# Fitting a minibinder to a cupin protein

The target is a cupin domain-containing protein from Actinomycetes. Its binding site includes a proline-rich loop and a short helix nearer the C terminus.

Target sequence: MSAEHAHLPPGVEVIATLPEAPARIPAGAEARTIRVTLPPGDPGAPPHRHPGPLFGYVTQGEILFELEGQPPRVLKAGDALFEPGGDVIHYQGGNNLPDAQSQLVVTMFAPPGSPVLTVVSAEELAERRHLRVPQPGRPDPVRNREAPGSRRA

The starting binder has 87 residues and four helices: DEEDEEAEIEAYAAEYREYLAENGLEDLFRRYYSSFGVDLDSEEGWKVVIVFFYSIYQEESGGDDESFLDYLRDRKGDFLLNLARSR

Folding the sequences together gives this model.
């Protein structure tokens, strides 16, 4: 057990630890802190890429969060998030609450003048569809095979 | 088949665009997505948005309990109404 994990000052808590292969911060990158406020039910940006890594924290509500290669998951107020940027597609980042606002703050490291995000084309989304991971724990994954109301007709 | 899928996407886009126009929401929707760099004066922009919404629909409903168009009208209608009120 490392001393850093066994002993932390009062009021100090590690809430997220990056994966073994952390983000590559490009030389000359600037840090931009961005607040994202999502009205009730806002699905957020379409699938996109970021020009560099970003680190964030959900300040209010709930965010549906999905990165390529990971199942979608719900982040709640108090949860941290990380996106490596680069080639990794951010598929979902919308407000998971239909009747309340959600908000997060992120700091992105990217070359000066870079756009915050670049939307991925429909053609590329089709090509990469196999890299998406289904949401675990859905009540009925076989629901895709049946349409109770539709099939009655 | 990719050709049949693309035709379905285009049909969904046309139906949803008509819905938005009938409800006076088309300009708001277009401006919202232009803020992400998605051009809804183009067929490519509409494909991106429809594919995005369809993938959410598939994850939430499994694609069979509710038609995709009804899903769009029910779920995204609330979003658009809230967006319109925030102006």
């Amino acid at each position: 057990m490392s001393a850093e994990h066994a002993h932390l000052p009062p009021g100090v808590e590690v809430i997220a630890t990056l994966p073994e292969a952390p983000a590559r911060i490009p030389a000359g990158a600037e840090a931009r802190t961005i607040r994202v406020t999502l009205p009730p039910g806002d699905p957020g940006a379409p699938p996109h890429r970021h020009p560099g890594p970003l680190f964030g924290y959900v300040t209010q509500g709930e965010i549906l969060f999905e990165l390529e290669g990971q199942p979608p998951r719900v982040l709640k107020a108090g949860d941290a998030l990380f996106e490596p940027g680069g080639d990794v597609i951010h598929y979902q980042g919308g407000n998971n609450l239909p009747d309340a606002q959600s908000q997060l703050v992120v700091t992105m490291f990217a070359p000066p003048g870079s756009p915050v995000l670049t939307v991925v084309s429909a053609e590329e989304l089709a090509e990469r569809r196999h890299l998406r991971v289904p949401q675990p724990g859905r009540p009925d994954p076989v629901r895709n095979r049946e349409a109770p109301g539709s099939r009655r007709a | 088949d990719e050709e049949d899928e693309e035709a379905e996407i285009e049909a969904y886009a046309a139906e949803y665009r008509e819905y938005l126009a009938e409800n006076g929401l088309e300009d708001l929707f277009r401006r919202y997505y232009s803020s992400f760099g998605v051009d809804l004066d183009s067929e490519e922009g509409w494909k991106v948005v429809i594919v995005f919404f369809y993938s959410i629909y598939q994850e939430e409903s499994g694609g069979d309990d509710e038609s995709f168009l009804d899903y769009l009208r029910d779920r995204k209608g609330d979003f658009l109404l809230n967006l319109a009120r925030s102006r």

All structures and binding effects here are computed by a model, not measured. Each trial changes the best binder so far, called the template.

## Helix 3 and the proline-rich loop

What happens with Glu5Gln, Phe52Arg and Asp64Glu together? Predicted binding is sharply reduced, and the model cannot place the binder reliably. In the template, Glu5 of helix 1 pairs with target Arg129, Phe52 of helix 3 covers target Pro43, Ala45, Pro46 and Pro47, and loop residue Asp64 has no lasting contact. A charge against those prolines may be costly, but so may losing the salt bridge.

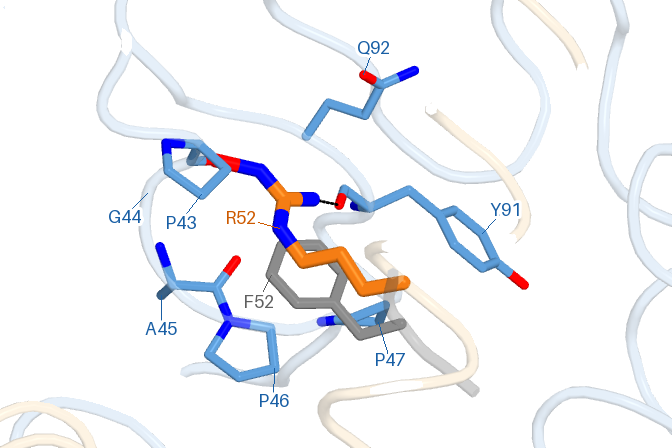
Phe52Arg near target Pro43, Pro46 and Pro47, with the old side chain gray, the new one orange and target residues blue. These views use one predicted model apiece and draw its polar contacts as dashes; the discussion ignores those that don't recur across predictions.

Does Ser61Tyr, in the loop after helix 3, matter? Predicted binding is essentially unchanged. The binder shifts, but the ring only grazes target Arg138, as the serine does.

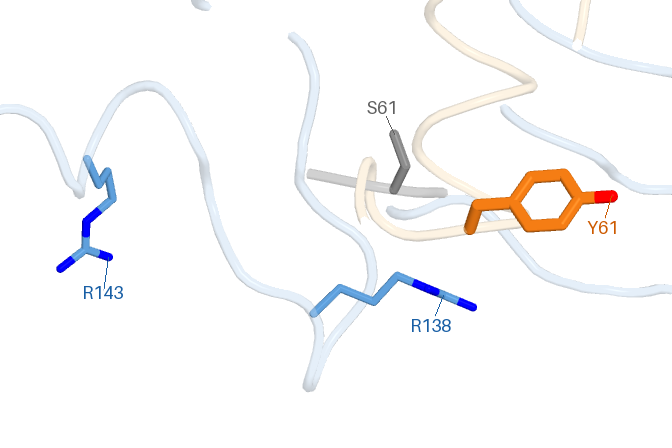
Ser61Tyr with target Arg138 and Arg143.

How do Phe52Tyr and, in helix 4, Lys76Pro fare? They bring a predicted loss. Tyr52 hydrogen-bonds to the backbone of target Pro43 and keeps target Pro46 and Pro47, while Pro76 gives up the lysine's packing against target Pro43. Proline may also disturb the helix, though either change could be responsible.

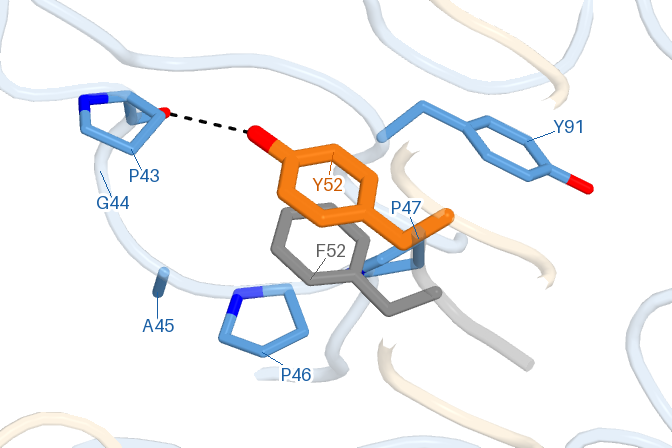
Phe52Tyr beside target Pro43, Pro46 and Pro47.

What about Phe52Leu with Lys76Leu? Predicted binding holds steady. Both leucines touch target Pro43, and Leu52 retains target Pro46 but not Ala45 or Pro47. An aromatic ring at 52 seems dispensable in this pairing.

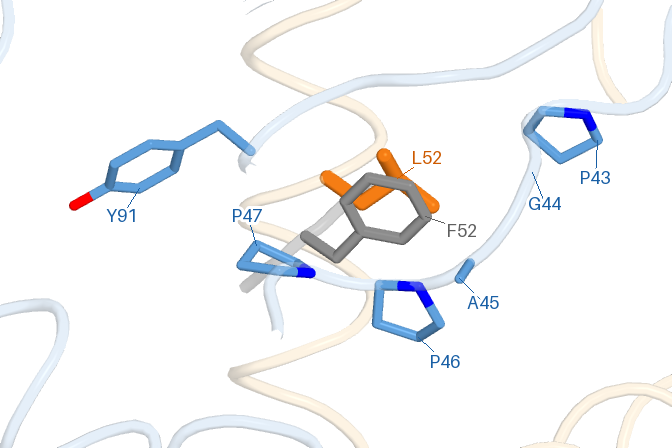
Phe52Leu against target residues Pro43 through Pro47.

What comes of Val48Ile and Gln58Glu, both in helix 3? Predicted binding is improved, and this becomes the template. Ile48 keeps valine's contacts with target Ser121 and Ala122 and extends to Pro46 and Val119, while position 58 still just brushes target Arg138. Fuller hydrophobic packing is a plausible cause, although neither change is tested alone.

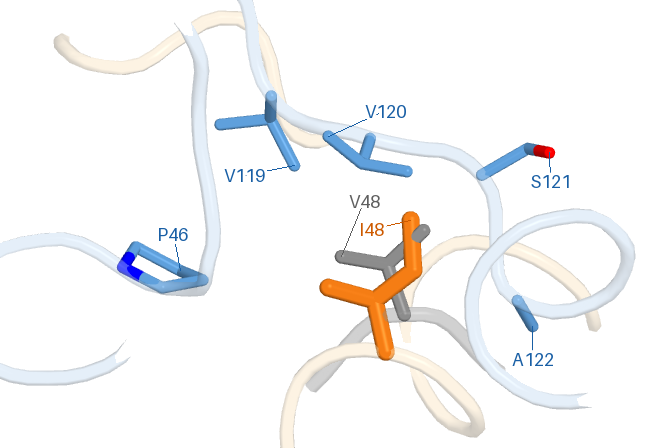
Val48Ile among target Pro46, Val119, Ser121 and Ala122.

And Phe52His on its own? It gives a predicted gain and is carried forward. Histidine stays on target Pro43, Pro46 and Pro47 but leaves Gly44 and Ala45. The binder moves, and its Glu59 forms a salt bridge with target Arg138. The smaller ring may let the helix settle more favorably.

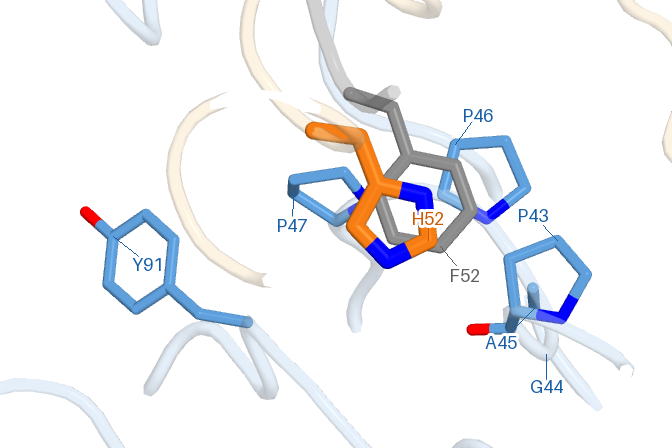
Phe52His next to target Pro43, Pro46 and Pro47.

## The flanks of the loop

What do Tyr33Leu in helix 2 and Val38Trp in the following loop do? The predicted loss is large. Position 33 moves from target Pro46 to Pro43, and Trp38 abandons target Val119 for Gly44, Ala45 and Pro46. Binder Ile48 loses target Pro46 and Val119, suggesting that the new arrangement displaces useful packing.

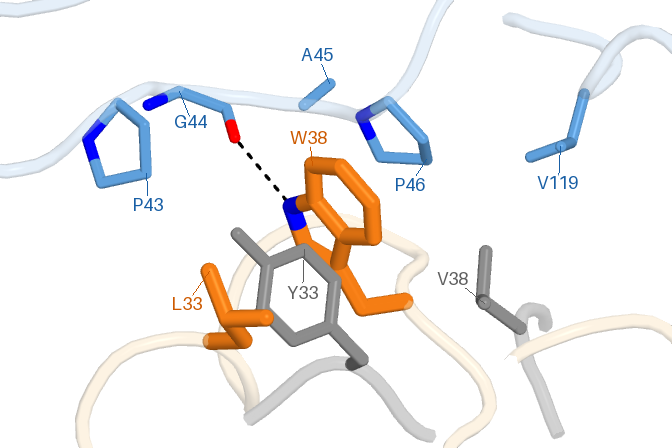
Val38Trp and Tyr33Leu around target Pro43, Pro46 and Val119.

How does the binder take Glu59Lys in helix 3 with Phe79Tyr in helix 4? Predicted binding falls steeply. Tyr79 covers target Gly41, Asp42 and Pro43 just as phenylalanine does. Lys59 keeps target Leu64 but loses Pro72 and the bonds to Arg138. A positive charge near that arginine is a reasonable, unproven suspect.

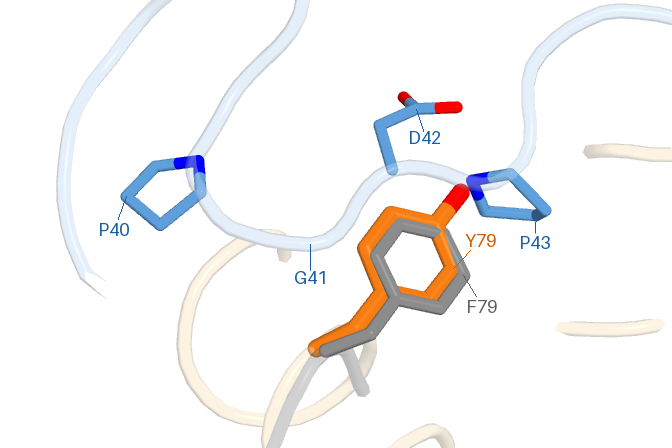
Phe79Tyr alongside target residues Pro40 through Pro43.

What follows from Tyr32Asn, His52Arg and Ile56Val? Predicted binding is greatly reduced, with no dependable placement of the binder. The template's Tyr32, in helix 2, hydrogen-bonds to target Asp42, while His52 and Ile56 rest on the proline-rich loop. Arginine at 52 again accompanies an uncertain complex, though never as the only change.

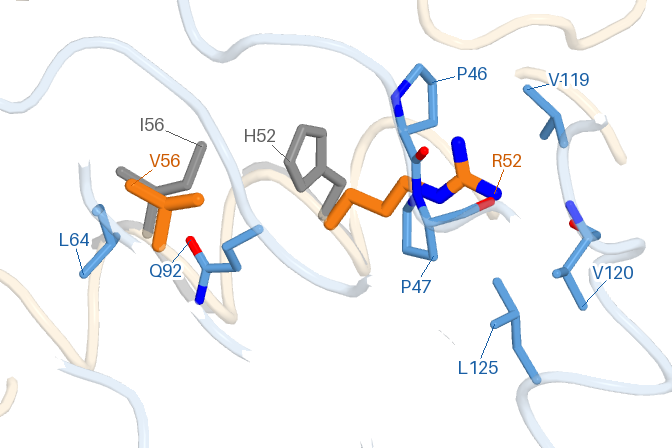
His52Arg and Ile56Val, with the variant laid onto the earlier pose, near target Pro46, Pro47 and Gln92.

Where do Ser55Asp, Ser61Tyr and Phe79Leu lead? The result is a large predicted loss. Asp55, in helix 3, turns a hydrogen bond with target Arg132 into a salt bridge, Tyr61 finds no stable partner, and Leu79 loses target Gly41. Since Ser61Tyr was neutral earlier, suspicion falls on the other changes.

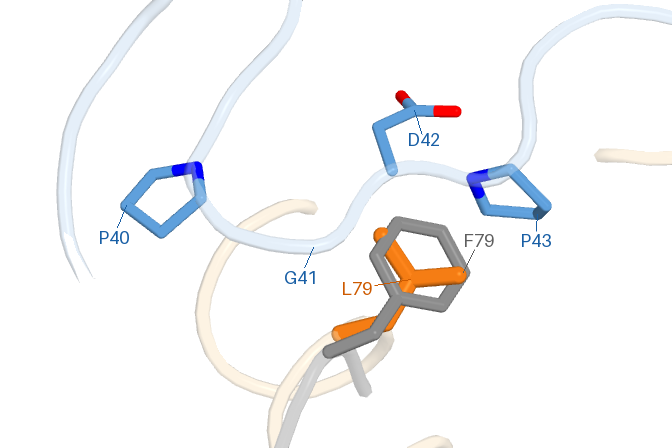
Phe79Leu by target Gly41, Asp42 and Pro43.

Does Leu69Phe in helix 4 make a difference? Yes, predicted binding is reduced. Neither side chain touches the target consistently, so the contacts offer no explanation.

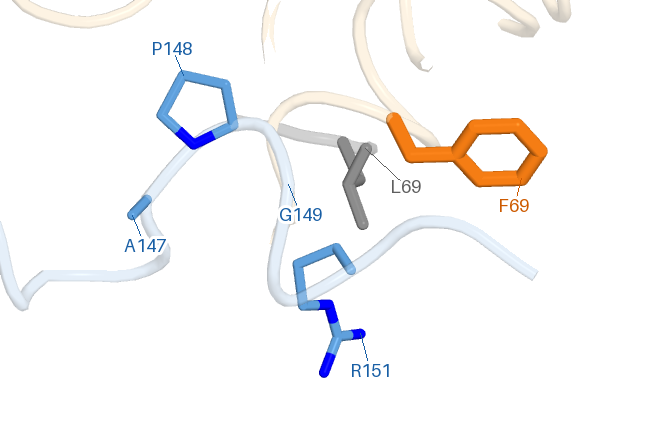
Leu69Phe with target Ala147, Pro148, Gly149 and Arg151.

## Charged edges and hydrophobic patches

What is the effect of Glu5Asp? Predicted binding is about the same. The shorter acid loses its packing against target Val142 but preserves the salt bridge to target Arg129, so charge may matter more than length here.

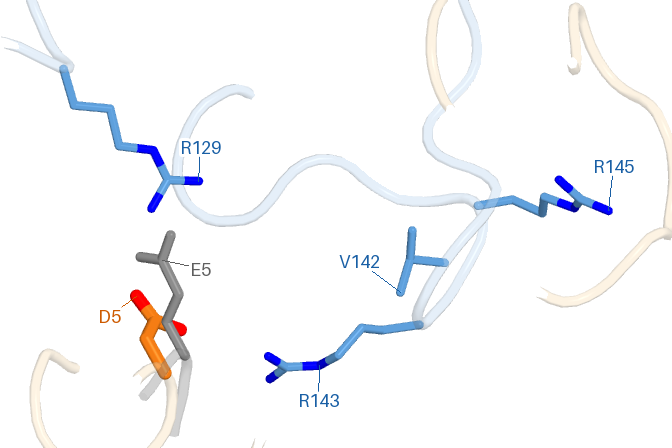
Glu5Asp near target Arg129 and Val142.

How about Tyr33Val, Val38Leu and Phe79Leu? Predicted binding is much reduced. Leu38 adds target Pro46 to Val119, but Val33 and Leu79 both come away from the target, and binder Glu59 loses its salt bridge. The aromatics at 33 and 79 may hold the loop from either side.

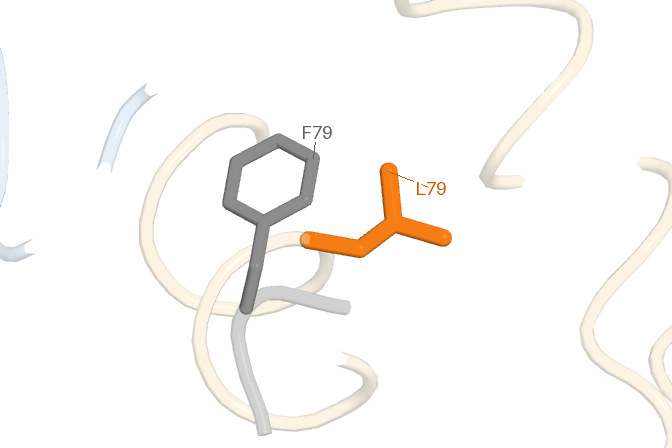
Phe79Leu, with the old binder laid onto the new pose and no target residue close enough to draw.

What do Tyr32Phe, Glu59Ile and Glu60Lys bring? Together they improve predicted binding and form the next template. Phe32 rests against target Asp42 without the former hydrogen bond. Ile59 gives up target Arg138, keeps Leu64 and Pro72, and adds Gln92. Position 60, previously just skimming target Asn96, now hydrogen-bonds to it. Meanwhile, binder Glu5 pairs with target Arg138. This may give both charged and greasy groups better partners, but no single change can be credited.

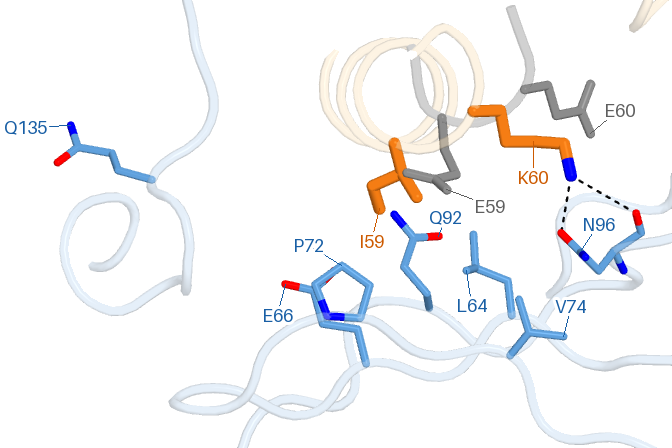
Glu59Ile and Glu60Lys among target Leu64, Pro72, Gln92 and Asn96.

What happens in helix 3 with Ile56Trp and Glu58Val? A large predicted loss follows. Trp56 reaches beyond target Pro43 to Leu64, Gln92 and Gly94 through Asn96, while Val58 trades the hydrogen bond to target Gly137 for packing on Arg138. As the binder shifts, its Ala11 and Tyr12 lose contacts with target Val142 and Asp140, respectively. Local gains may come at the expense of helix 1.

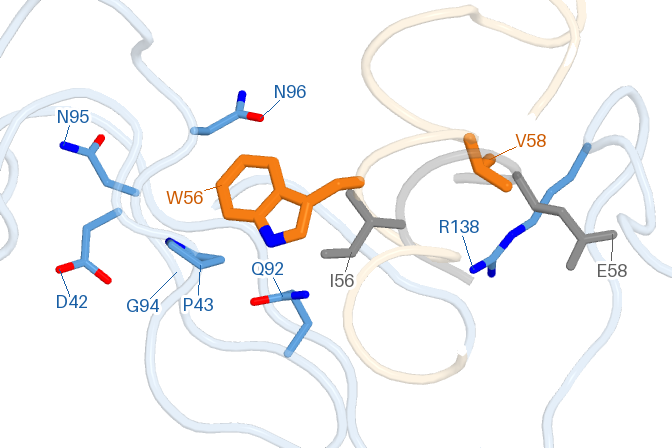
Ile56Trp and Glu58Val with target Pro43, Gln92, Asn96 and Arg138.

## Helix 1 and the rim of the site

Do Asp1Asn and Glu8Arg alter anything? Predicted binding stays level. The binder's first residue loses a glancing contact with target Arg138. Arg8 keeps target Pro141, adds Asp140 and hydrogen-bonds to the backbone of Pro139, without evident benefit.

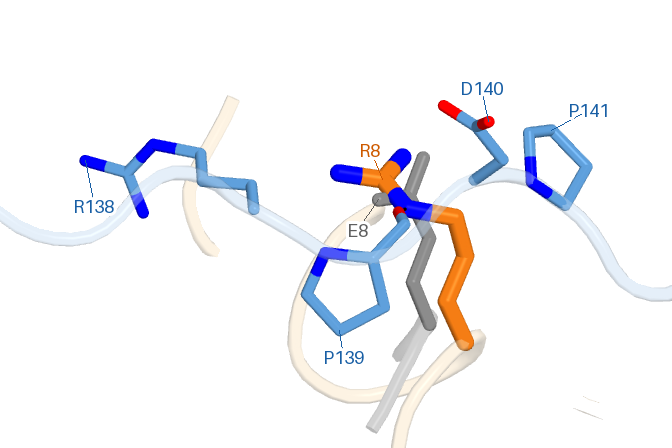
Glu8Arg beside target Pro139, Asp140 and Pro141.

And Glu15Leu, further along helix 1? Predicted binding is effectively unchanged. Either side chain lies against target Val142. Small gains elsewhere may offset the loss of the salt bridge between binder Glu5 and target Arg129.

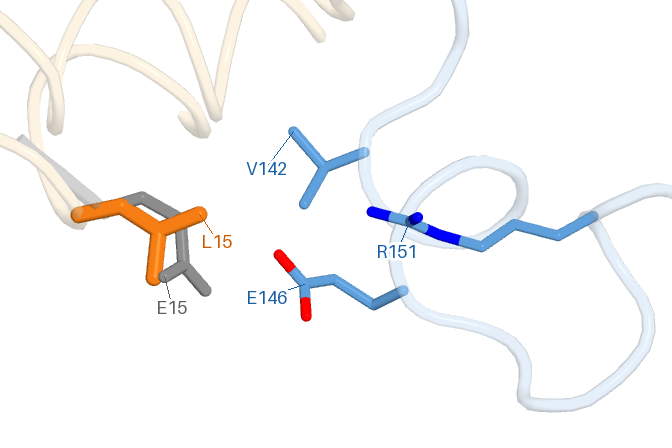
Glu15Leu with target Val142, Glu146 and Arg151.

What does Lys76Ile do? It yields a predicted gain and joins the template. Both residues sit against target Pro43, and binder Phe32 loses touch with target Asp42, so no new contact explains the result. Isoleucine may simply fit the proline's nonpolar ring better, although leucine brought no net gain when paired with Phe52Leu.

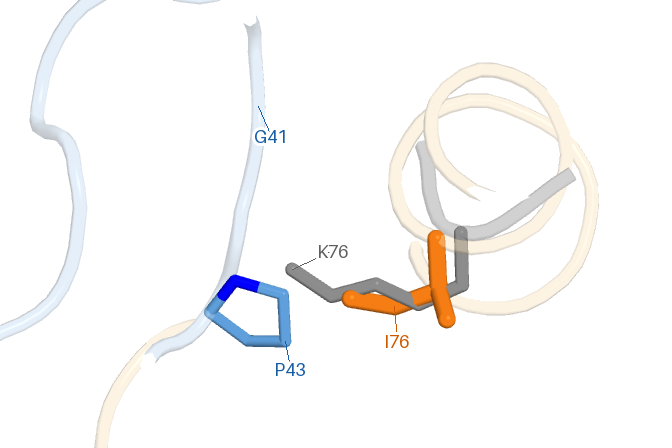
Lys76Ile next to target Gly41 and Pro43.

How does Ser55Asp fare alone? Predicted binding is practically unchanged. A hydrogen bond to target Gln92 gives way to a salt bridge with target Arg132, apparently an even trade. This points toward Phe79Leu in the earlier trial containing both, although the template has since changed.

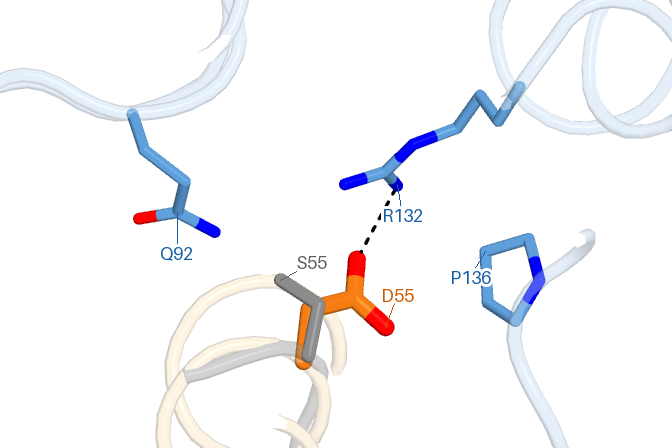
Ser55Asp with target Gln92, Arg132 and Pro136.

## The whole interface

The best design carries Tyr32Phe, Val48Ile, Phe52His, Gln58Glu, Glu59Ile, Glu60Lys and Lys76Ile. Its predicted binding is greatly improved over the start, and the model is confident in its interface.

Final sequence: DEEDEEAEIEAYAAEYREYLAENGLEDLFRRFYSSFGVDLDSEEGWKIVIVHFYSIYEIKSGGDDESFLDYLRDRIGDFLLNLARSR

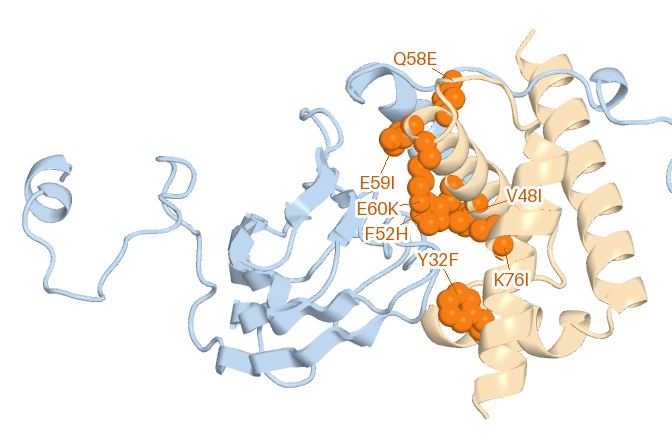
The final complex, with the target pale blue, the binder pale orange and side chains that differ from the start as orange spheres.

The predictions favor a largely nonpolar cradle for the target's proline-rich loop. Binder Phe53, Ile56, Ile76 and Phe79 surround target Pro43, while binder Tyr33, Phe36, Ile48 and a compact His52 meet target Pro46. Binder Val38 and Ile48 cover target Val119, and Ile59 lies on target Leu64 and Pro72.

Around that core, the favored design places an acid at 5 near target Arg129 and Arg138. Its Tyr12, Tyr54 and Glu58 hydrogen-bond to the target backbone between Gly137 and Asp140, and Lys60 reaches target Asn96. Binder positions 8, 15, 55 and 61 appear more forgiving.

The predictions argue against phenylalanine at 69. More tentatively, since these changes came in groups, they disfavor arginine at 52, lysine at 59, proline at 76, tryptophan at 38 or 56, and replacing the aromatic rings at 33 and 79 with smaller side chains.